Fitting a nanobody to a plasmid stabilization protein

How can a binder cover greasy side chains when charged and polar groups lie right beside them? That is the problem posed by this site on a plasmid stabilization system protein from Halobacteria, where helices and strands mix aromatic, aliphatic and acidic residues.

Target sequence: MPSSDDWTWAFTSQAADQFENLDAHVQDRIVSKLDEVVGSEWRDPDDFLEPLTGGPFSKLRVGQYRLACVLDRESSVLEVHRIEHRSGAYTADD

Starting nanobody: EVQLVESGGGLVQPGGSLTLSCAASGFISERYAMAWYRQAPGKKRELVAGILGDRFTQYMDSVKGRFTISRDNAKNSVYLQMNSLRAEDTAVYYCATNTGGLIGPSEEALDLWGQGTLVTVSS

In silico complex, binder last:
């Protein structure tokens, strides 16, 4: 089935707060990636996402940042729930 | 309560231009999105253009290059410049913004809506 629905993206309040505190060019990269994901005529937004184990979220990579996302297919909304920088303290081995 | 009031709709020839304006009766946080949606008779309401903060814009494909959204946070206002209008652009145009919860131009996130302004593109 062709993907002809218009997708949009949205932040939760938590993600919006995180986004607001980022440097402007990080904000630019995140929005550019979100626009790419929702604006692709030929690809489903799910094609850009990697499911996270142990939870309902999927990951969208943007440089040194990871966005925890949920796809709401009923509303065609890519919901961004968290924006996380790579943290060094508890990185899993390899 | 904050209210949104659209203006600028009307009858225009194909190929013509219109500017829609939307003014909020009070403060809208600069972090919230403002958006234009439209609904033609018998069709679902669809996002036309959105802007997050003062610079992150989004457009539906059929209007890219023809429509421009802009925002004046000091005036709590958002605008839609509509050029090269076509018959298929005929619809009621709605202005909307967030008030909390989800933040962004998605219909689910936009929980404050204006009454709409009619745009008719006809020969």
């Amino acid at each position: 089935m062709p993907s002809s629905d218009d997708w949009t993206w949205a932040f939760t309040s938590q993600a919006a707060d995180q986004f607001e505190n980022l440097d402007a060019h990080v904000q630019d990269r995140i929005v550019s990636k979100l626009d790419e994901v929702v604006g692709s005529e030929w690809r489903d937004p799910d094609d850009f996402l990697e499911p996270l184990t142990g939870g309902p979220f999927s990951k969208l990579r943007v440089g040194q940042y990871r966005l925890a996302c949920v796809l709401d297919r009923e509303s065609s909304v890519l919901e961004v729930h968290r924006i996380e920088h790579r943290s060094g303290a508890y990185t899993a081995d390899d | 309560e904050v209210q949104l009031v659209e203006s600028g709709g009307g009858l225009v020839q194909p190929g013509g231009s219109l500017t829609l304006s939307c003014a909020a009766s009070g403060f809208i946080s600069e972090r919230y999105a403002m958006a234009w949606y439209r609904q033609a008779p018998g069709k679902k309401r669809e996002l036309v253009a959105g802007i997050l903060g003062d610079r992150f814009t989004q457009y539906m494909d059929s209007v890219k290059g023809r429509f421009t959204i802009s925002r004046d946070n000091a005036k709590n206002s958002v605008y839609l410049q509509m050029n090269s209008l076509r018959a298929e652009d005929t619809a009621v145009y709605y202005c909307a913004t967030n008030t909390g919860g989800l933040i962004g131009p998605s219909e689910e996130a936009l929980d404050l809506w204006g009454q709409g302004t009619l745009v008719t593109v006809s020969s």

Nothing here is measured: the structures are computed, and every verdict on binding is inferred from them. Numbering runs sequentially along each chain and follows no antibody scheme. Each trial mutates the incumbent, the best design so far.

Q: Trial 1 makes I103D in CDR3, where Ile103 shares a backbone hydrogen bond with target Phe11. Is this an upgrade over the incumbent?

A: No, it is predicted to be a large downgrade. The variant has no reliable modelled placement. A likely reason is the cost of stripping water from a carboxylate beside an aromatic residue on an acidic target.

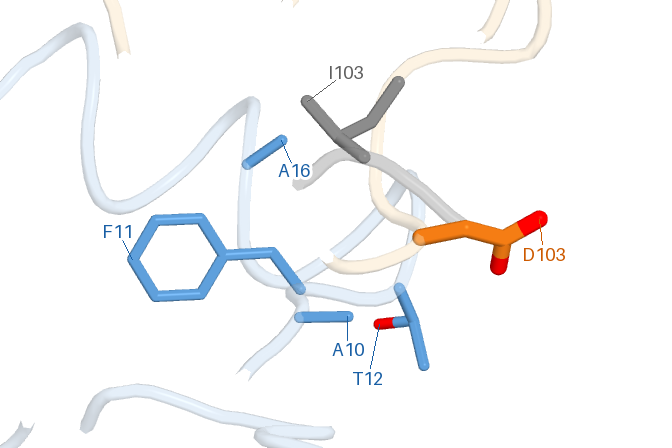
I103D near target Phe11, Thr12 and Ala16, with the old side chain gray, the new one orange and target residues blue. Only one of the repeated predictions is pictured each time, with dashes for its possible hydrogen bonds; the discussion ignores those that don't recur across predictions.

Q: Trial 2 combines R55A and F56H in CDR2. Arg55 hydrogen-bonds to the target's Ala24 backbone and Gln27 and forms a salt bridge with its Asp28. Phe56 rests against target Phe19, Gln27, Asp28 and Val31. Is the change neutral?

A: No, it is predicted to be detrimental, and the binding geometry becomes uncertain. Losing a charge or shrinking a hydrophobic ring could each be responsible.

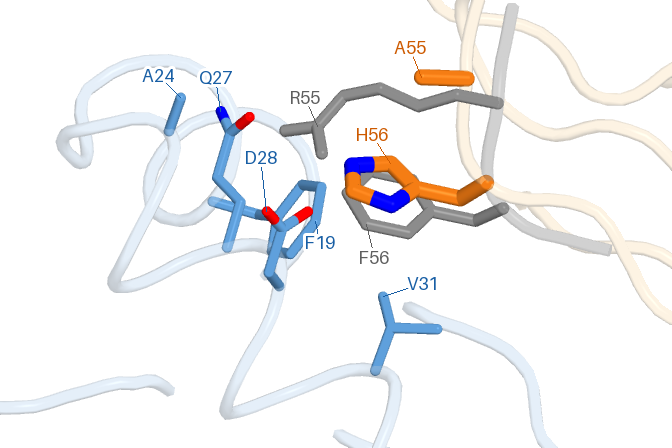
R55A and F56H beside target Phe19, Ala24, Gln27, Asp28 and Val31.

Q: Trial 3, I103F, puts a ring on the residue whose backbone pairs with target Phe11. Is it positive, negative or null for affinity?

A: Negative, by prediction. No dependable complex emerges, which suggests that hydrophobicity is insufficient here and the ring may be too bulky.

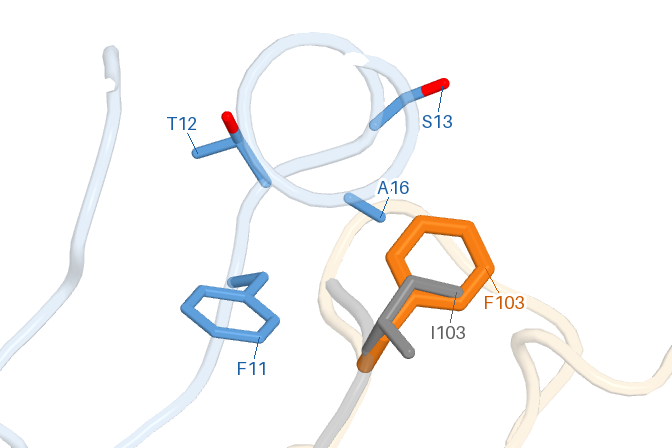
I103F beside target Phe11, Thr12, Ser13 and Ala16.

Q: Trial 4 pairs L102T with G104W in CDR3. Leu102 leans on target Thr12, while Gly104 grazes target Trp9. Do these mutations compromise recognition?

A: Yes, predicted recognition is severely compromised. The binder finds no convincing position. Threonine offers less nonpolar surface and tryptophan may crowd the loop, but their effects cannot be separated.

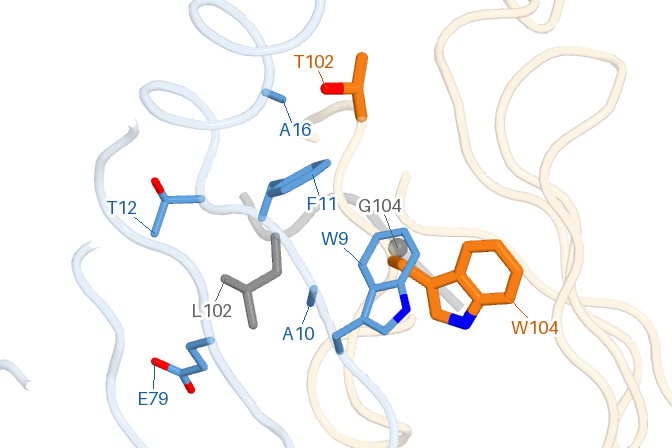
L102T and G104W near target Trp9, Ala10, Thr12 and Glu79.

Q: Trial 5, F56M, replaces the ring lying against target Phe19, Gln27, Asp28 and Val31. Which bin does it belong in: stronger binder, weaker binder or no change?

A: Weaker binder, as modelled. Met56 only brushes target Val31, although binder Leu52 gains contact with target Phe19. A flexible chain probably covers this helical patch less well than a broad ring.

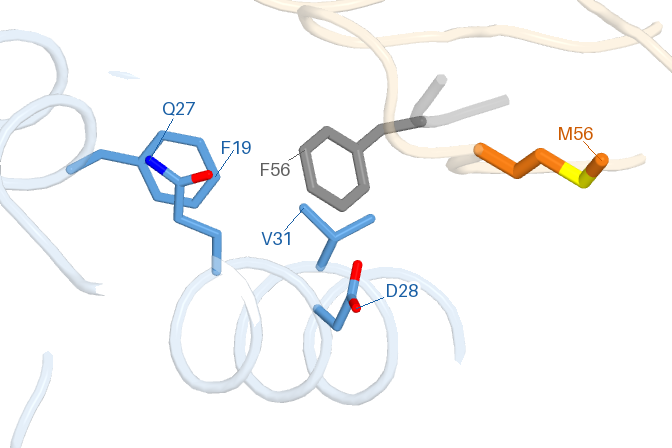
F56M beside target Phe19, Gln27, Asp28 and Val31.

Q: Trial 6, L102V, shortens the side chain touching target Thr12. Is it an upgrade?

A: No, it is a predicted downgrade, with no trustworthy arrangement of the two proteins. Valine remains hydrophobic, so leucine's reach or shape probably matters.

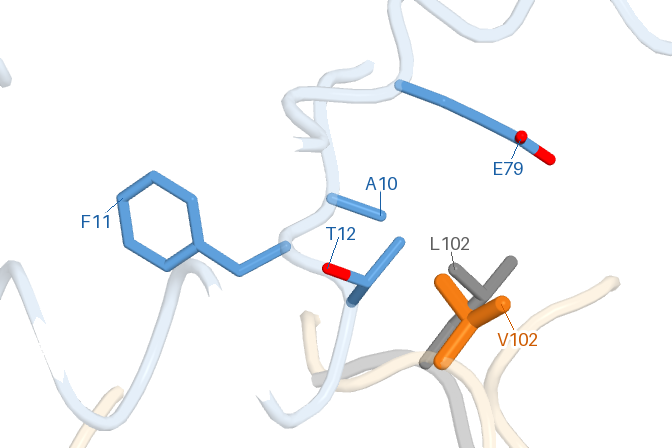
L102V beside target Ala10, Phe11, Thr12 and Glu79.

Q: Trial 7, T57S, alters a CDR2 residue with no persistent target contact. Is it neutral for binding?

A: Yes, it is predicted to be about neutral. Ser57 makes no lasting contact either, so the missing methyl group seems unimportant. The incumbent keeps Thr57.

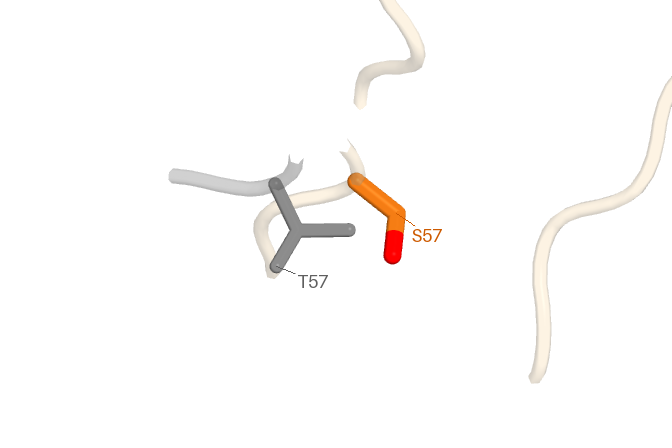
T57S, with no target residue close enough to draw.

Q: Trial 8 combines I103H and G104A, at residues that respectively bond to the backbone of target Phe11 and skim target Trp9. How does the pair rate for affinity: positive, negative or null?

A: Strongly negative, by prediction, and the binder's placement is unresolved. Histidine's polar ring may fit poorly, or alanine may restrict a turn that glycine allows.

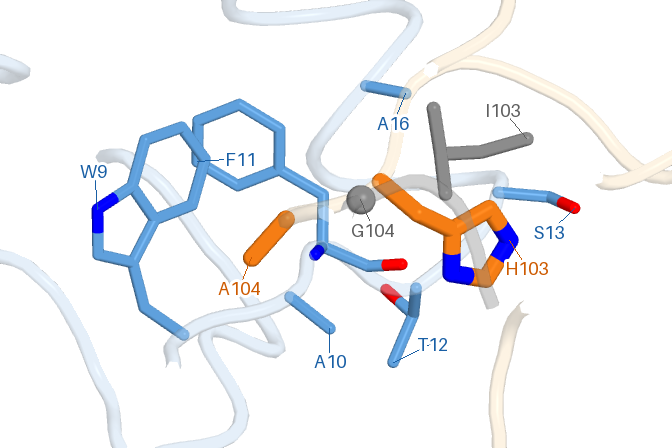
I103H and G104A near target Trp9, Phe11, Ser13 and Ala16.

Q: Trial 9, E108R, reverses the charge of a CDR3 residue resting on target Ser75. Does it compromise recognition?

A: No, predicted recognition improves, and E108R enters the incumbent. Arg108 forms salt bridges with target Asp72 and Glu79, hydrogen-bonds to target Ser75, and lies against that serine and target Val77. Removing a negative charge from these acidic surroundings may matter more than the particular new bonds.

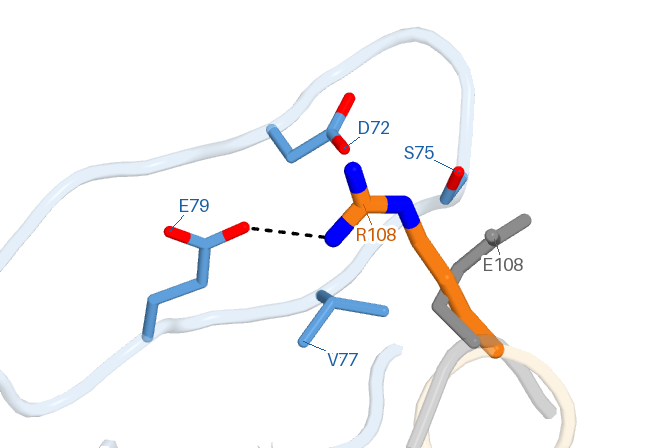
E108R beside target Asp72, Ser75, Val77 and Glu79.

Q: Trial 10 makes I103L. In the incumbent, Ile103 touches target Ala16 as well as pairing with target Phe11. Is the result a stronger binder, a weaker binder or no change?

A: A weaker binder, as computed. The backbone bond survives, but the Ala16 contact disappears, as does a hydrogen bond from binder Arg31 to target Ser13. Since the two residues are isomers, the position of the branch probably matters.

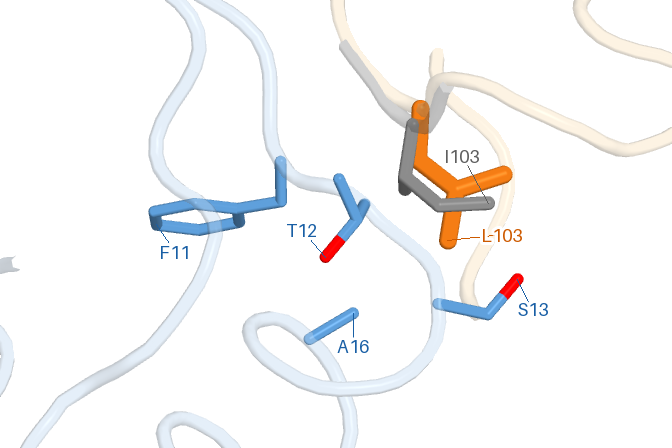
I103L beside target Phe11, Thr12, Ser13 and Ala16.

Q: Trial 11, L102N, replaces a leucine now nestled against target Ala10, Thr12 and Glu79. Is it an upgrade?

A: No, the prediction is a downgrade. Asn102 only skims those residues and target Phe11. Binder Ser106 gains contact with target Val77 while Arg108 loses it, and binder Arg55 loses its bond to target Ala24. A polar amide seems a poor substitute for leucine's nonpolar tip, despite their similar size.

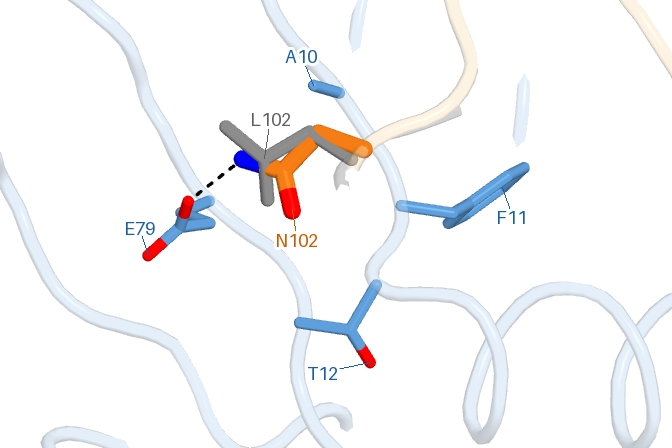
L102N beside target Ala10, Phe11, Thr12 and Glu79.

Q: Trial 12 combines D54R and F56Y in CDR2. Asp54 has no consistent target partner, and Phe56 covers target Phe19, Gln27, Asp28 and Val31. Is the change neutral?

A: No, it is predicted to be highly beneficial, and both mutations join the incumbent. Arg54 lies against target Glu20, forming a salt bridge and a backbone hydrogen bond. Tyr56 retains the ring's contacts and adds a hydrogen bond to target Asp28. Binder Arg31 and Leu52 gain packing against target Asp17 and Phe19 respectively, while binder Arg55 trades its bonds to target Ala24 and Gln27 for one to the backbone of target Leu22. Better charge matching and the added hydroxyl may both help, but neither is tested alone.

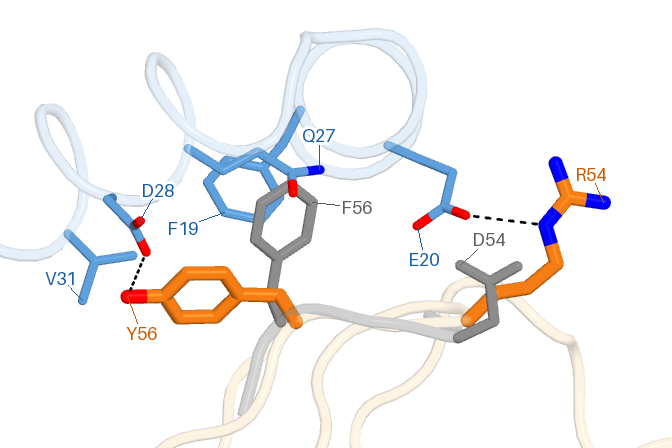
D54R and F56Y beside target Phe19, Glu20, Gln27, Asp28 and Val31.

Q: Trial 13 makes R108H. Arg108 now hydrogen-bonds to the backbones of target Asp6 and Ser75 and touches target Thr8. Is the mutation positive, negative or null for affinity?

A: Most likely null, by prediction, so Arg108 stays. His108 settles against target Val77 instead, suggesting that arginine's particular bonds are replaceable.

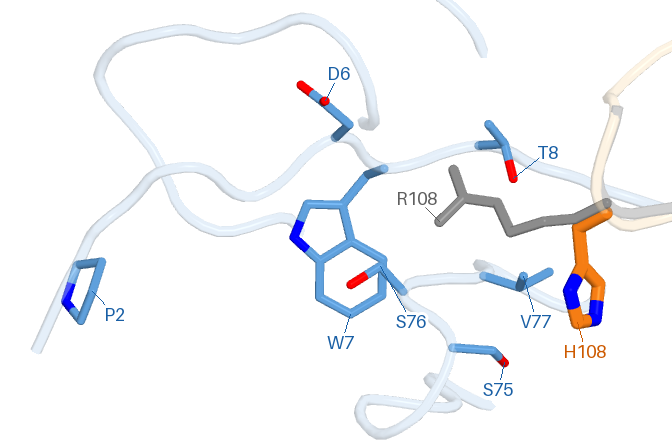
R108H beside target Asp6, Thr8, Ser75 and Val77.

Q: Trial 14, I103V, trims a residue that now contacts target Phe11, Ser13 and Ala16 alongside its backbone pairing. Does this compromise recognition?

A: Yes, predicted recognition suffers. Val103 keeps the backbone bond but packs only against target Ala16, although binder Arg108 gains contact with target Val77. Isoleucine's extra carbon apparently fills useful space.

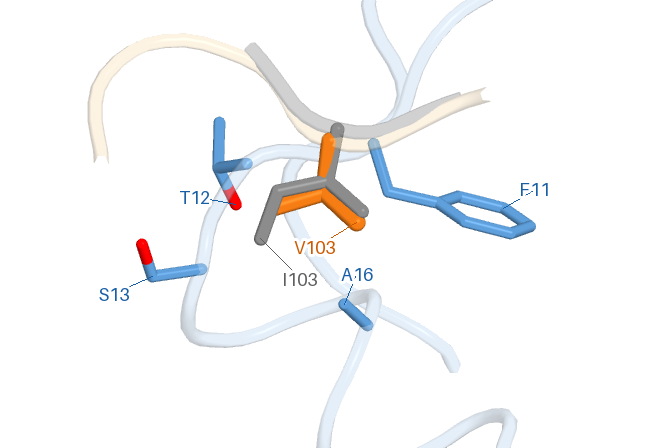
I103V beside target Phe11, Thr12, Ser13 and Ala16.

Q: Trial 15, R108N, puts a neutral amide where arginine reaches target Asp6, Thr8 and Ser75. Which bin fits: stronger, weaker or no change?

A: Essentially no change in modelled binding, and Arg108 is retained. Asn108 hydrogen-bonds to target Thr8 and touches target Val77. A positive charge therefore seems optional here.

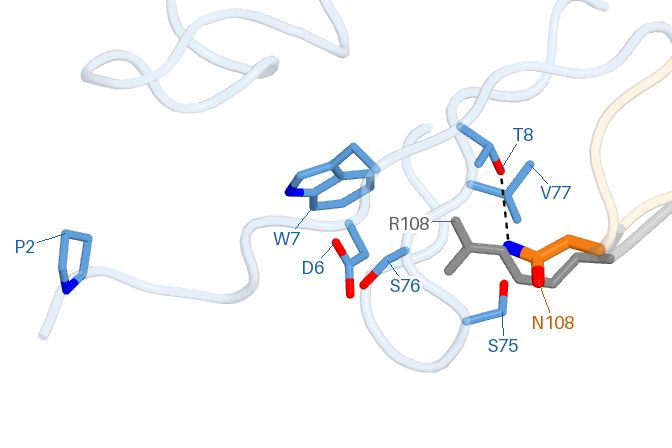
R108N beside target Asp6, Thr8, Ser75 and Val77.

Q: Trial 16, A109V, enlarges a CDR3 residue that only just reaches target Ala10. Is it an upgrade?

A: Yes, it is a predicted upgrade and is carried forward. Val109 packs against target Ala10, although binder Ile103 loses contact with target Ser13. The added methyl groups probably close a small gap over the strand.

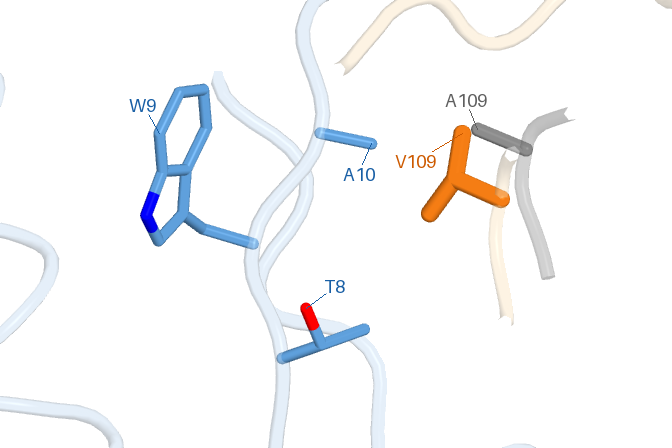
A109V beside target Thr8, Trp9 and Ala10.

Q: Trial 17 makes Y56W. Tyr56 covers target Phe19, Gln27, Asp28 and Val31 and hydrogen-bonds to that aspartate. Is the mutation neutral?

A: Yes, it is computed to be about neutral, so Tyr56 remains. Trp56 no longer packs against target Asp28 but still hydrogen-bonds to it and keeps the other contacts. Either large aromatic donor appears to suit this patch.

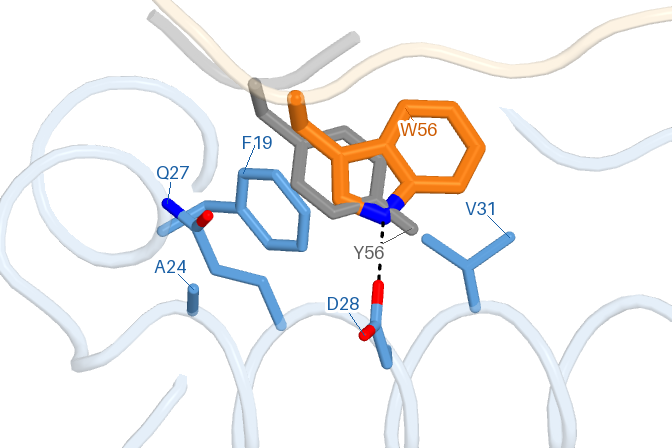
Y56W beside target Phe19, Gln27, Asp28 and Val31.

The best design overall carries D54R, F56Y, E108R and A109V. Its interface is confidently modelled, and its predicted binding ranks far above that of the start.

Final sequence: EVQLVESGGGLVQPGGSLTLSCAASGFISERYAMAWYRQAPGKKRELVAGILGRRYTQYMDSVKGRFTISRDNAKNSVYLQMNSLRAEDTAVYYCATNTGGLIGPSERVLDLWGQGTLVTVSS

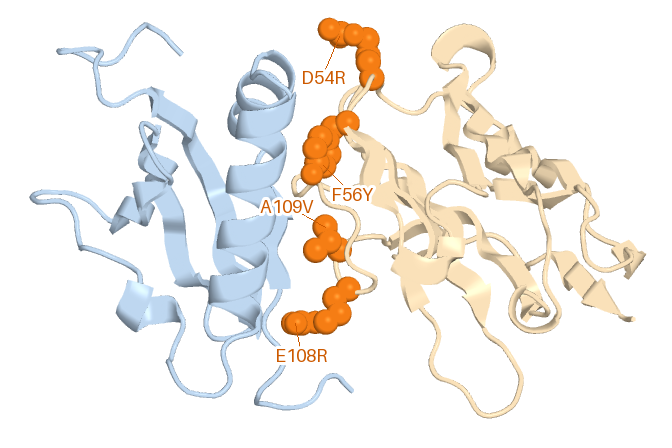
The final complex, with the target pale blue, the binder pale orange and the side chains that differ from the start as orange spheres.

What does this target want from a binder? Along its strands, the predictions favor closely fitted aliphatic side chains in CDR3: Leu102 against target Ala10 and Glu79, Ile103 paired with target Phe11 and touching target Ala16, and Val109 over target Ala10. Binder Pro105 and Ser106 also contact target Trp9 and Thr8 respectively, though neither is varied. Binder position 108 accepts arginine, histidine or asparagine.

On the helices, the predictions favor a large aromatic residue at binder position 56, with tyrosine and tryptophan both able to bond to target Asp28. They also favor the design in which Arg54 accompanies that ring and faces target Glu20. Binder Arg31 supplies a salt bridge to target Asp17, and binder Leu52 covers target Phe11 and Phe19.

The predictions argue against acidic residues at binder positions 103 and 108, methionine at 56, and even conservative replacements of Leu102 or Ile103. Keeping Gly104 is prudent, although it is changed only alongside other mutations.